The target is a LysR family transcriptional regulator.

Target sequence: MDRIDCLRAFVRALEGGSFSAAAKELGIGQPAVSKRITALESEFGTQLFTRTTRRLRPTPEARRIYDLARQMLENFDMARASLNEASPRPTGTLRVSVPSSFGRRYMMPVIAEYVRDYPEIRVDVRFSERFVNLVEEGVELAIRIGNLQASTLVARRLGTVQRHLVATPTYLHGRPKPRTPEDLNAHQCIVYSRLAAAHEWTFESEHGRHVVSIDGPLLVDDADAMEEAVRHHLGIAILPDWNAADGIRSGQLEYVLPDYSIPALPLHAVYPEVNWMSPRARSFLDLLVKRADQFSPQQRRPPSGAKISRASRPSK

Starting binder sequence: MNVFDIFFSMFKFLSAINPDLGKKFEREFKKIREKNKDDDDDDDDFDKSILKEMIKLFEKLLKSR

A model of the two together, with the target as the first chain:
Amino acid sequence: MDRIDCLRAFVRALEGGSFSAAAKELGIGQPAVSKRITALESEFGTQLFTRTTRRLRPTPEARRIYDLARQMLENFDMARASLNEASPRPTGTLRVSVPSSFGRRYMMPVIAEYVRDYPEIRVDVRFSERFVNLVEEGVELAIRIGNLQASTLVARRLGTVQRHLVATPTYLHGRPKPRTPEDLNAHQCIVYSRLAAAHEWTFESEHGRHVVSIDGPLLVDDADAMEEAVRHHLGIAILPDWNAADGIRSGQLEYVLPDYSIPALPLHAVYPEVNWMSPRARSFLDLLVKRADQFSPQQRRPPSGAKISRASRPSK
Amino acid sequence: MNVFDIFFSMFKFLSAINPDLGKKFEREFKKIREKNKDDDDDDDDFDKSILKEMIKLFEKLLKSR
Repeated sequence: MDRIDCLRAFVRALEGGSFSAAAKELGIGQPAVSKRITALESEFGTQLFTRTTRRLRPTPEARRIYDLARQMLENFDMARASLNEASPRPTGTLRVSVPSSFGRRYMMPVIAEYVRDYPEIRVDVRFSERFVNLVEEGVELAIRIGNLQASTLVARRLGTVQRHLVATPTYLHGRPKPRTPEDLNAHQCIVYSRLAAAHEWTFESEHGRHVVSIDGPLLVDDADAMEEAVRHHLGIAILPDWNAADGIRSGQLEYVLPDYSIPALPLHAVYPEVNWMSPRARSFLDLLVKRADQFSPQQRRPPSGAKISRASRPSK
Repeated sequence: MNVFDIFFSMFKFLSAINPDLGKKFEREFKKIREKNKDDDDDDDDFDKSILKEMIKLFEKLLKSR
């Protein structure tokens, strides 16, 4: 029994939600689909589907390998088609994942340079803040801001992201200005919902570390959306340097708690731990490292009367 | 799509099943590349030769499981 045919039956059954749907799409009988799935389960030593009284359910194992199997089958089919053609096929696609705000500001210039240097390569840019599912999404390399969790992923430090607490003068008008982090309890704070401790903000001063619980009318999962929410006077937010800079310069935004600092976040290139990285992913990573000085937001001196303690990022 | 895109997707899939299969695929693919260095008069012919052998290797590793 052809293992590639068994893998096709698996992928179609998962996508269609039934062996019957897979059978129709593949042009074979439902017993043949079931036999191929059973053979695959036997070979892997694990179940890929459980059958409830009403429907077919993928197991966690099946979900884990699905995107890899689909991508492999796609590439396998393209490779076989290439062997039958007289002319060369287009070269590969490098899929990268970048944070939305950082990606727009700092990654697009690097991507533009890469595309010019490697015209045979297509770059598929995905905007995401998530640290999980890189393998399932077919992402060869991701740019991530924040502390990395323990994983099988490999990380290359690229720099740091400075952050600031900001609001509009309009929001603050008629409200007591915060003088300590604890005063934020009386304010609307825009919550960045991607962080595990999204409702806790950490500040540092000469007098130590302050952790405050915050809440507000809006949760968002995007830094540009947080900036827009602040500009619409919805409350106080922690923004990356690049999101705050124009508004601070124009007077549309002002610093809140300028005597307190917010811990900077590390910036990494992240990729699955493998013995070998694709040449396109390697060449892209090399360009990122070469351009890393351009990625670090310009360090700003703290507002008067505050000290900021943070680790300096190594130079390239 | 180049040879390394196809290698990477096959490697990731095999490694998800069994890390030892992924390592074996990588090791054998390295040998395939070395074997075909002397036949690279044309990039298209070089890539097609490597693709053919890589597909055979991948199918073999799946069967031996």

All structures and effects on binding described here were computed from predictions of the interface, and none was measured.

## Design 1: M10F

Modeled first was M10F, in the binder's first helix, and it appeared to enhance binding greatly. Methionine had rested against the target's F76, while phenylalanine also reached M72, probably filling this hydrophobic patch more fully. The pose shifted, bringing binder L51 against target L83, while binder S9 and F58 lost some packing. This design became the template, the best so far and the basis for further substitutions.

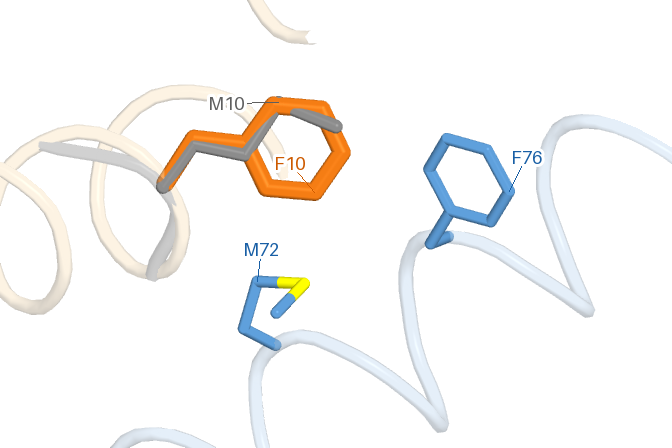
M10F beside target M72 and F76, with the old binder overlaid on the new pose (old side chain gray, new orange, target residues blue). Dashes in these pictures mark polar contacts in a single prediction; the text counts only contacts that most of the models share.

## Design 2: I55L

The I55L variant kept about the same predicted affinity. Although the pose shifted, either side chain lay between the binder's third helix and target F76, A79 and R80, suggesting that the branching mattered little. The template was unchanged.

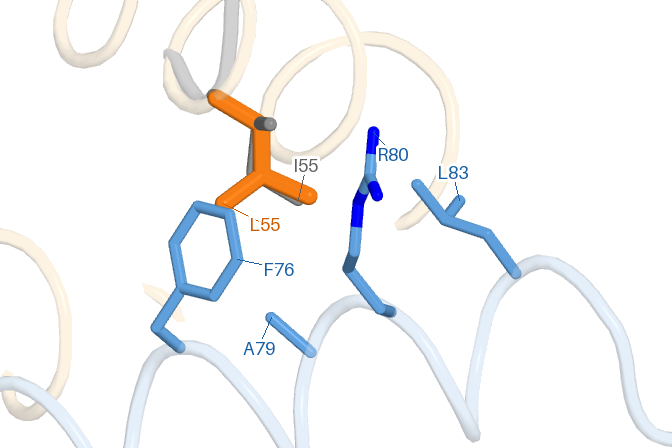
I55L near target F76, A79, R80 and L83, with the old binder overlaid on the new pose.

## Design 3: D5E, F11Y, I55L

When the binder took on D5E, F11Y and I55L, the computed result was an improvement in binding. E5 kept aspartate's salt bridge to target R95, L55 kept isoleucine's partners, and position 11 made no lasting target contact before or after.

The new contacts arose elsewhere: binder F10 met target N75, and binder R33 and D44 hydrogen-bonded to the target's W276 backbone and T91, respectively. I55L alone had been neutral, and no single substitution could be credited. All three entered the template.

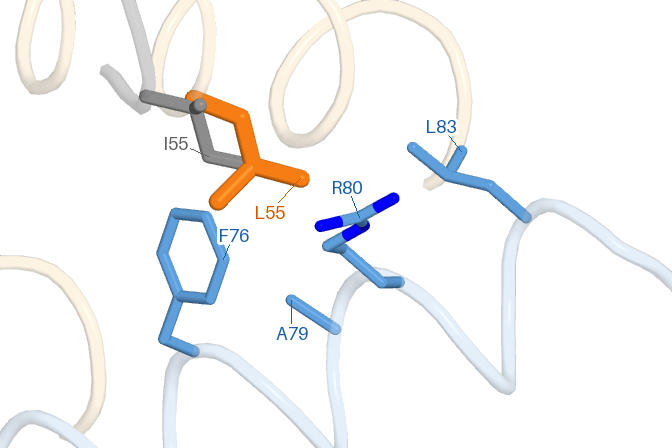
I55L with target F76, A79, R80 and L83.

## Design 4: I6V

In the model, I6V left binding essentially unaffected. The shorter valine still leaned against target N75, so isoleucine's extra carbon seemed dispensable. Binder F4 gained contact with target V139 and binder D43 formed a salt bridge with target R280, but the template stayed.

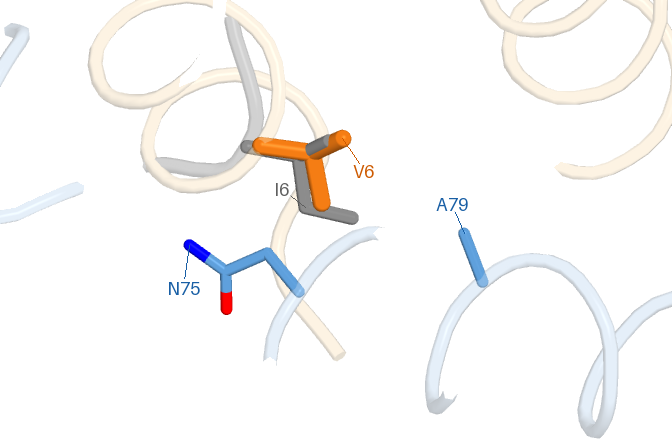
I6V beside target N75 and A79.

## Design 5: F4H, I6R, A16L

The variant with F4H, I6R and A16L lost a great deal of predicted affinity and was set aside. Binder F4 had lain against target G138, E140 and W276, whereas the more polar histidine found no stable partner. R6 traded packing against target N75 for a hydrogen bond to its backbone and contact with A79. Where alanine had grazed target R64 and L68, L16 pressed against I65 and L68.

The pose moved, and binder M1 and N2 lost contacts. Added bulk or charge may have displaced the first helix, though no substitution was isolated.

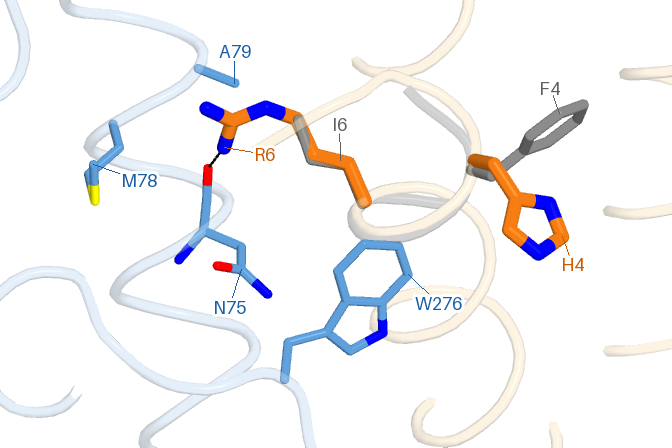
I6R and F4H near target N75, M78, A79 and W276, with the old binder overlaid on the new pose.

## Design 6: F4T

With F4T, the expected result was no real change in binding. Threonine gave up the ring's contacts with target G138, E140 and W276 and touched V135, as binder F8 now did too. Losing the phenylalanine was therefore unlikely to explain design 5 by itself. The template kept F4.

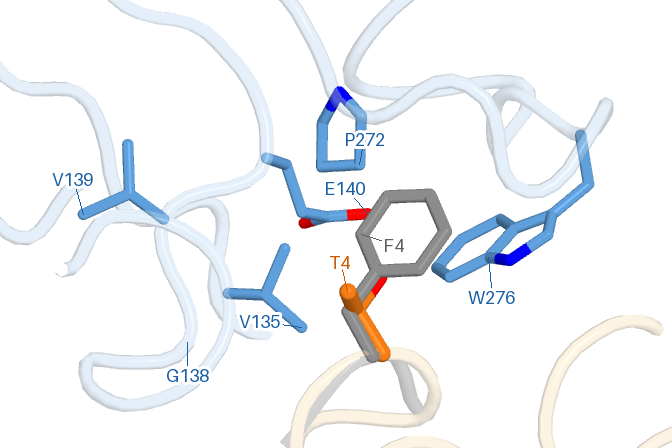
F4T among target V135, G138, V139, E140, P272 and W276.

## Design 7: F8L

The modeled F8L substitution appeared to make little difference to binding. This first-helix side chain moved from target E136 to V135, a reasonable nonpolar partner for leucine, while binder M1 lost target A79. The substitution was not kept.

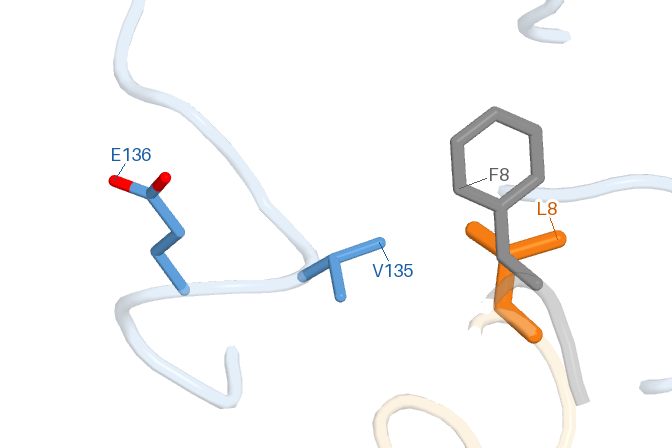
F8L beside target V135 and E136.

## Design 8: F8S

The F8S variant held its predicted affinity. Serine retained contact with target E136, added a hydrogen bond to its backbone and touched V135. With aromatic, aliphatic and small polar residues faring alike, position 8 looked permissive. The template stood.

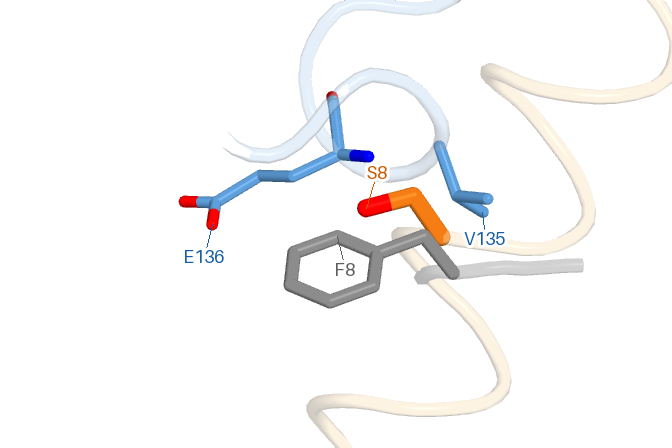
F8S beside target V135 and E136.

## Design 9: R65N

Giving the binder R65N produced no appreciable change in computed binding. The terminal arginine had hydrogen-bonded to the backbone of target E43, while the shorter asparagine made no persistent contact. A bond from a flexible chain end probably contributed little. R65 remained in the template.

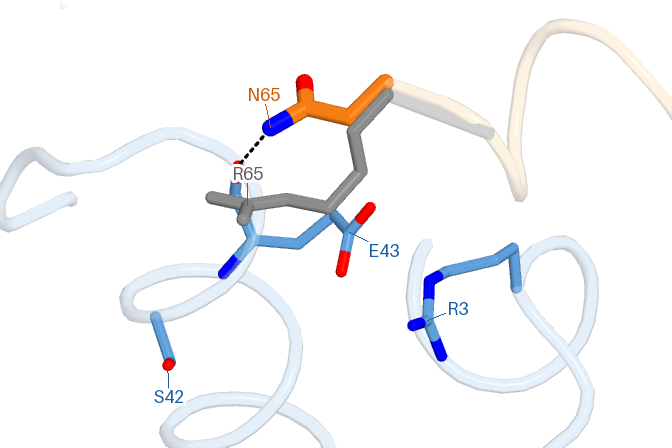
R65N near target R3, S42 and E43.

## Design 10: E5S, I6T, I17G

Modeled together, E5S, I6T and I17G appeared to impair binding and were dropped. S5 lost the salt bridge to target R95 and only brushed N75, T6 still met N75, and G17 gave up isoleucine's contact with target F44. Binder N2 and D43 also lost contacts. The missing charge pair, the lost hydrophobic packing or glycine's tendency to loosen helices could each have contributed.

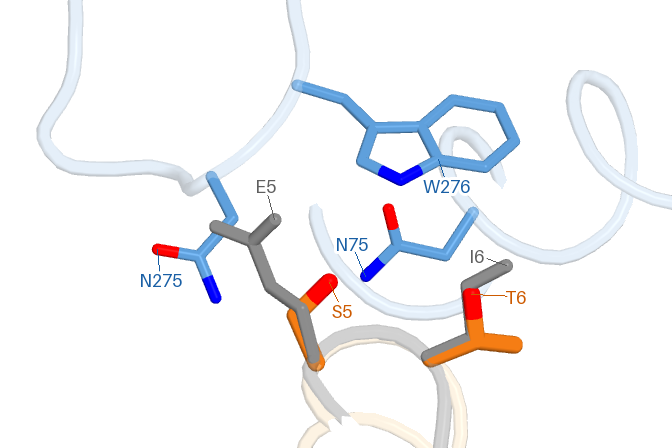
E5S and I6T near target N75, N275 and W276, with the old binder overlaid on the new pose.

## Design 11: F13H, I17L, F46Y

The variant carrying F13H, I17L and F46Y suffered a large predicted loss of affinity and was not kept. It could not be placed reliably, leaving its contacts unknown. In the template, F13 sat among target L7, L68, A69 and M72, I17 met target F44, and F46 met target S278 and P279. A polar histidine in that hydrophobic pocket was a plausible cause, but the other substitutions could not be excluded.

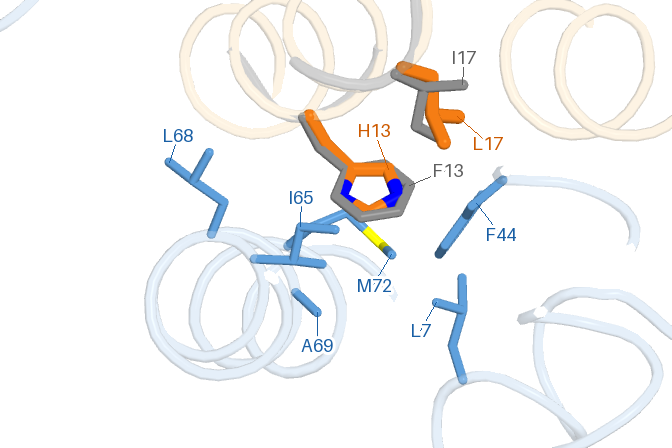
F13H and I17L overlaid on the template's pose, with target L7, F44, I65, L68, A69 and M72.

## Design 12: D43P

The predicted result of D43P was largely unchanged binding. Early in the binder's third helix, aspartate had touched target P279 and R280 and hydrogen-bonded to the R280 backbone. Proline met target I121 instead, and binder F10 lost target N75. Proline is often tolerated near the start of a helix, which may explain the result. The template kept D43.

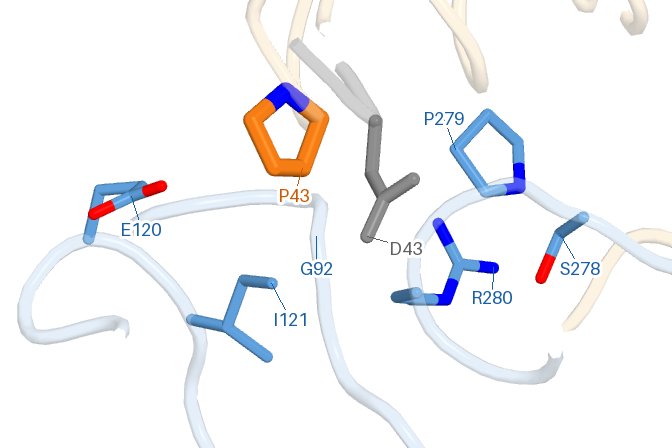
D43P among target G92, E120, I121, S278, P279 and R280.

## Design 13: E59I

As modeled, E59I neither helped nor hurt binding noticeably. Isoleucine lay against target F76 just as glutamate had, suggesting that this third-helix contact needed no charge. Binder D43 lost target P279, and the template was retained.

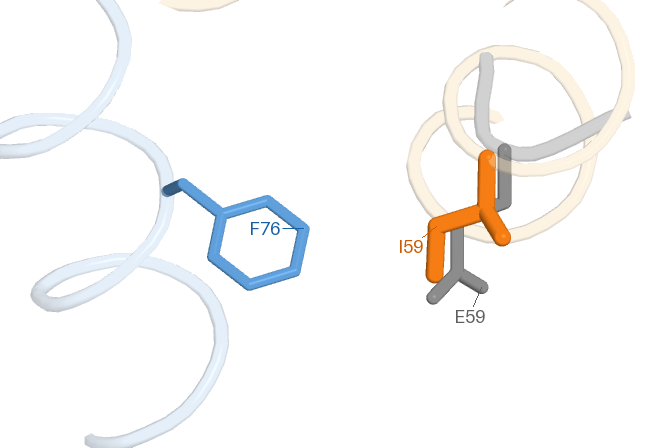
E59I beside target F76.

## Design 14: E5Y, F10R, E59F

The variant combining E5Y, F10R and E59F lost much of its predicted affinity, had no trustworthy placement and was discarded. Tyrosine could not reproduce E5's salt bridge to target R95. Arginine put a charge where F10 had met target M72, N75 and F76, and phenylalanine added bulk beside F76. Any of these might have disrupted the interface.

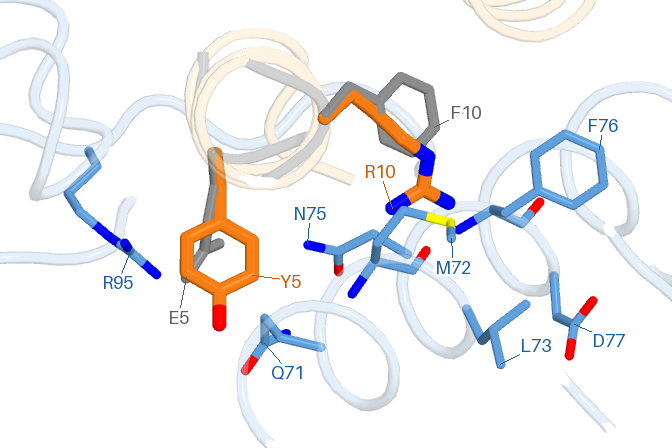
E5Y and F10R overlaid on the template's pose, with target Q71, M72, L73, N75, F76, D77 and R95.

## Design 15: E5D, F10P, F13A

When the binder took on E5D, F10P and F13A, the computed result was a severe loss of binding, with no dependable pose. Aspartate had paired with target R95 before, making E5D the weakest suspect. More likely, removing both rings around target M72 emptied the hydrophobic core of the interface, and proline may also have distorted the first helix. The template stayed.

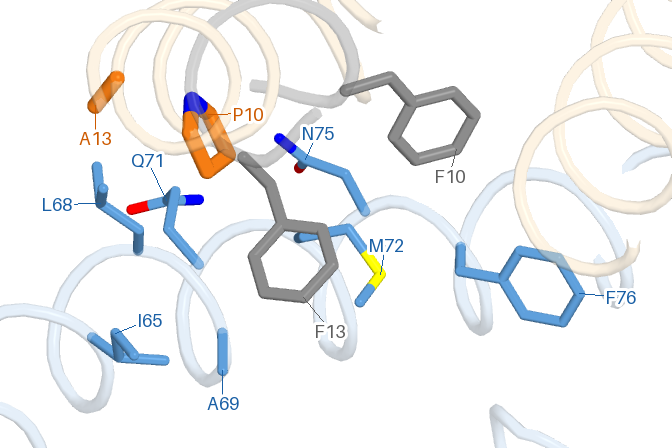
F13A and F10P overlaid on the template's pose, with target I65, L68, A69, Q71, M72, N75 and F76.

## The final design and the target's preferences

Design 3 was the best overall, carrying D5E, M10F, F11Y and I55L. Its interface was confidently modeled, and its predicted binding was far better than the start's.

Final binder sequence: MNVFEIFFSFYKFLSAINPDLGKKFEREFKKIREKNKDDDDDDDDFDKSILKEMLKLFEKLLKSR

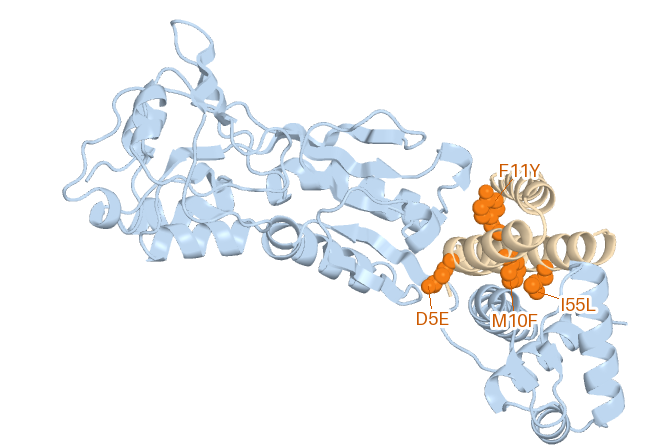
The final complex, with the target pale blue, the binder pale orange and the side chains changed from the start as orange spheres.

The predictions favored phenylalanine at binder position 10, against target M72 and F76, the only gain traced to a single substitution. They also supported keeping F13 in the target's L7, L68, A69 and M72 pocket, an acidic residue at 5 facing target R95, and a hydrophobic residue at 17 against target F44, although that evidence came from combined substitutions. Leucine and isoleucine both suited position 55, against target F76, A79 and R80.

Binder positions 4, 6, 8, 43, 59 and 65 tolerated the single substitutions tried, without predicted gain. The predictions disfavored combinations that put arginine or proline at 10, histidine or alanine at 13, glycine at 17, or bulkier residues at both 6 and 16.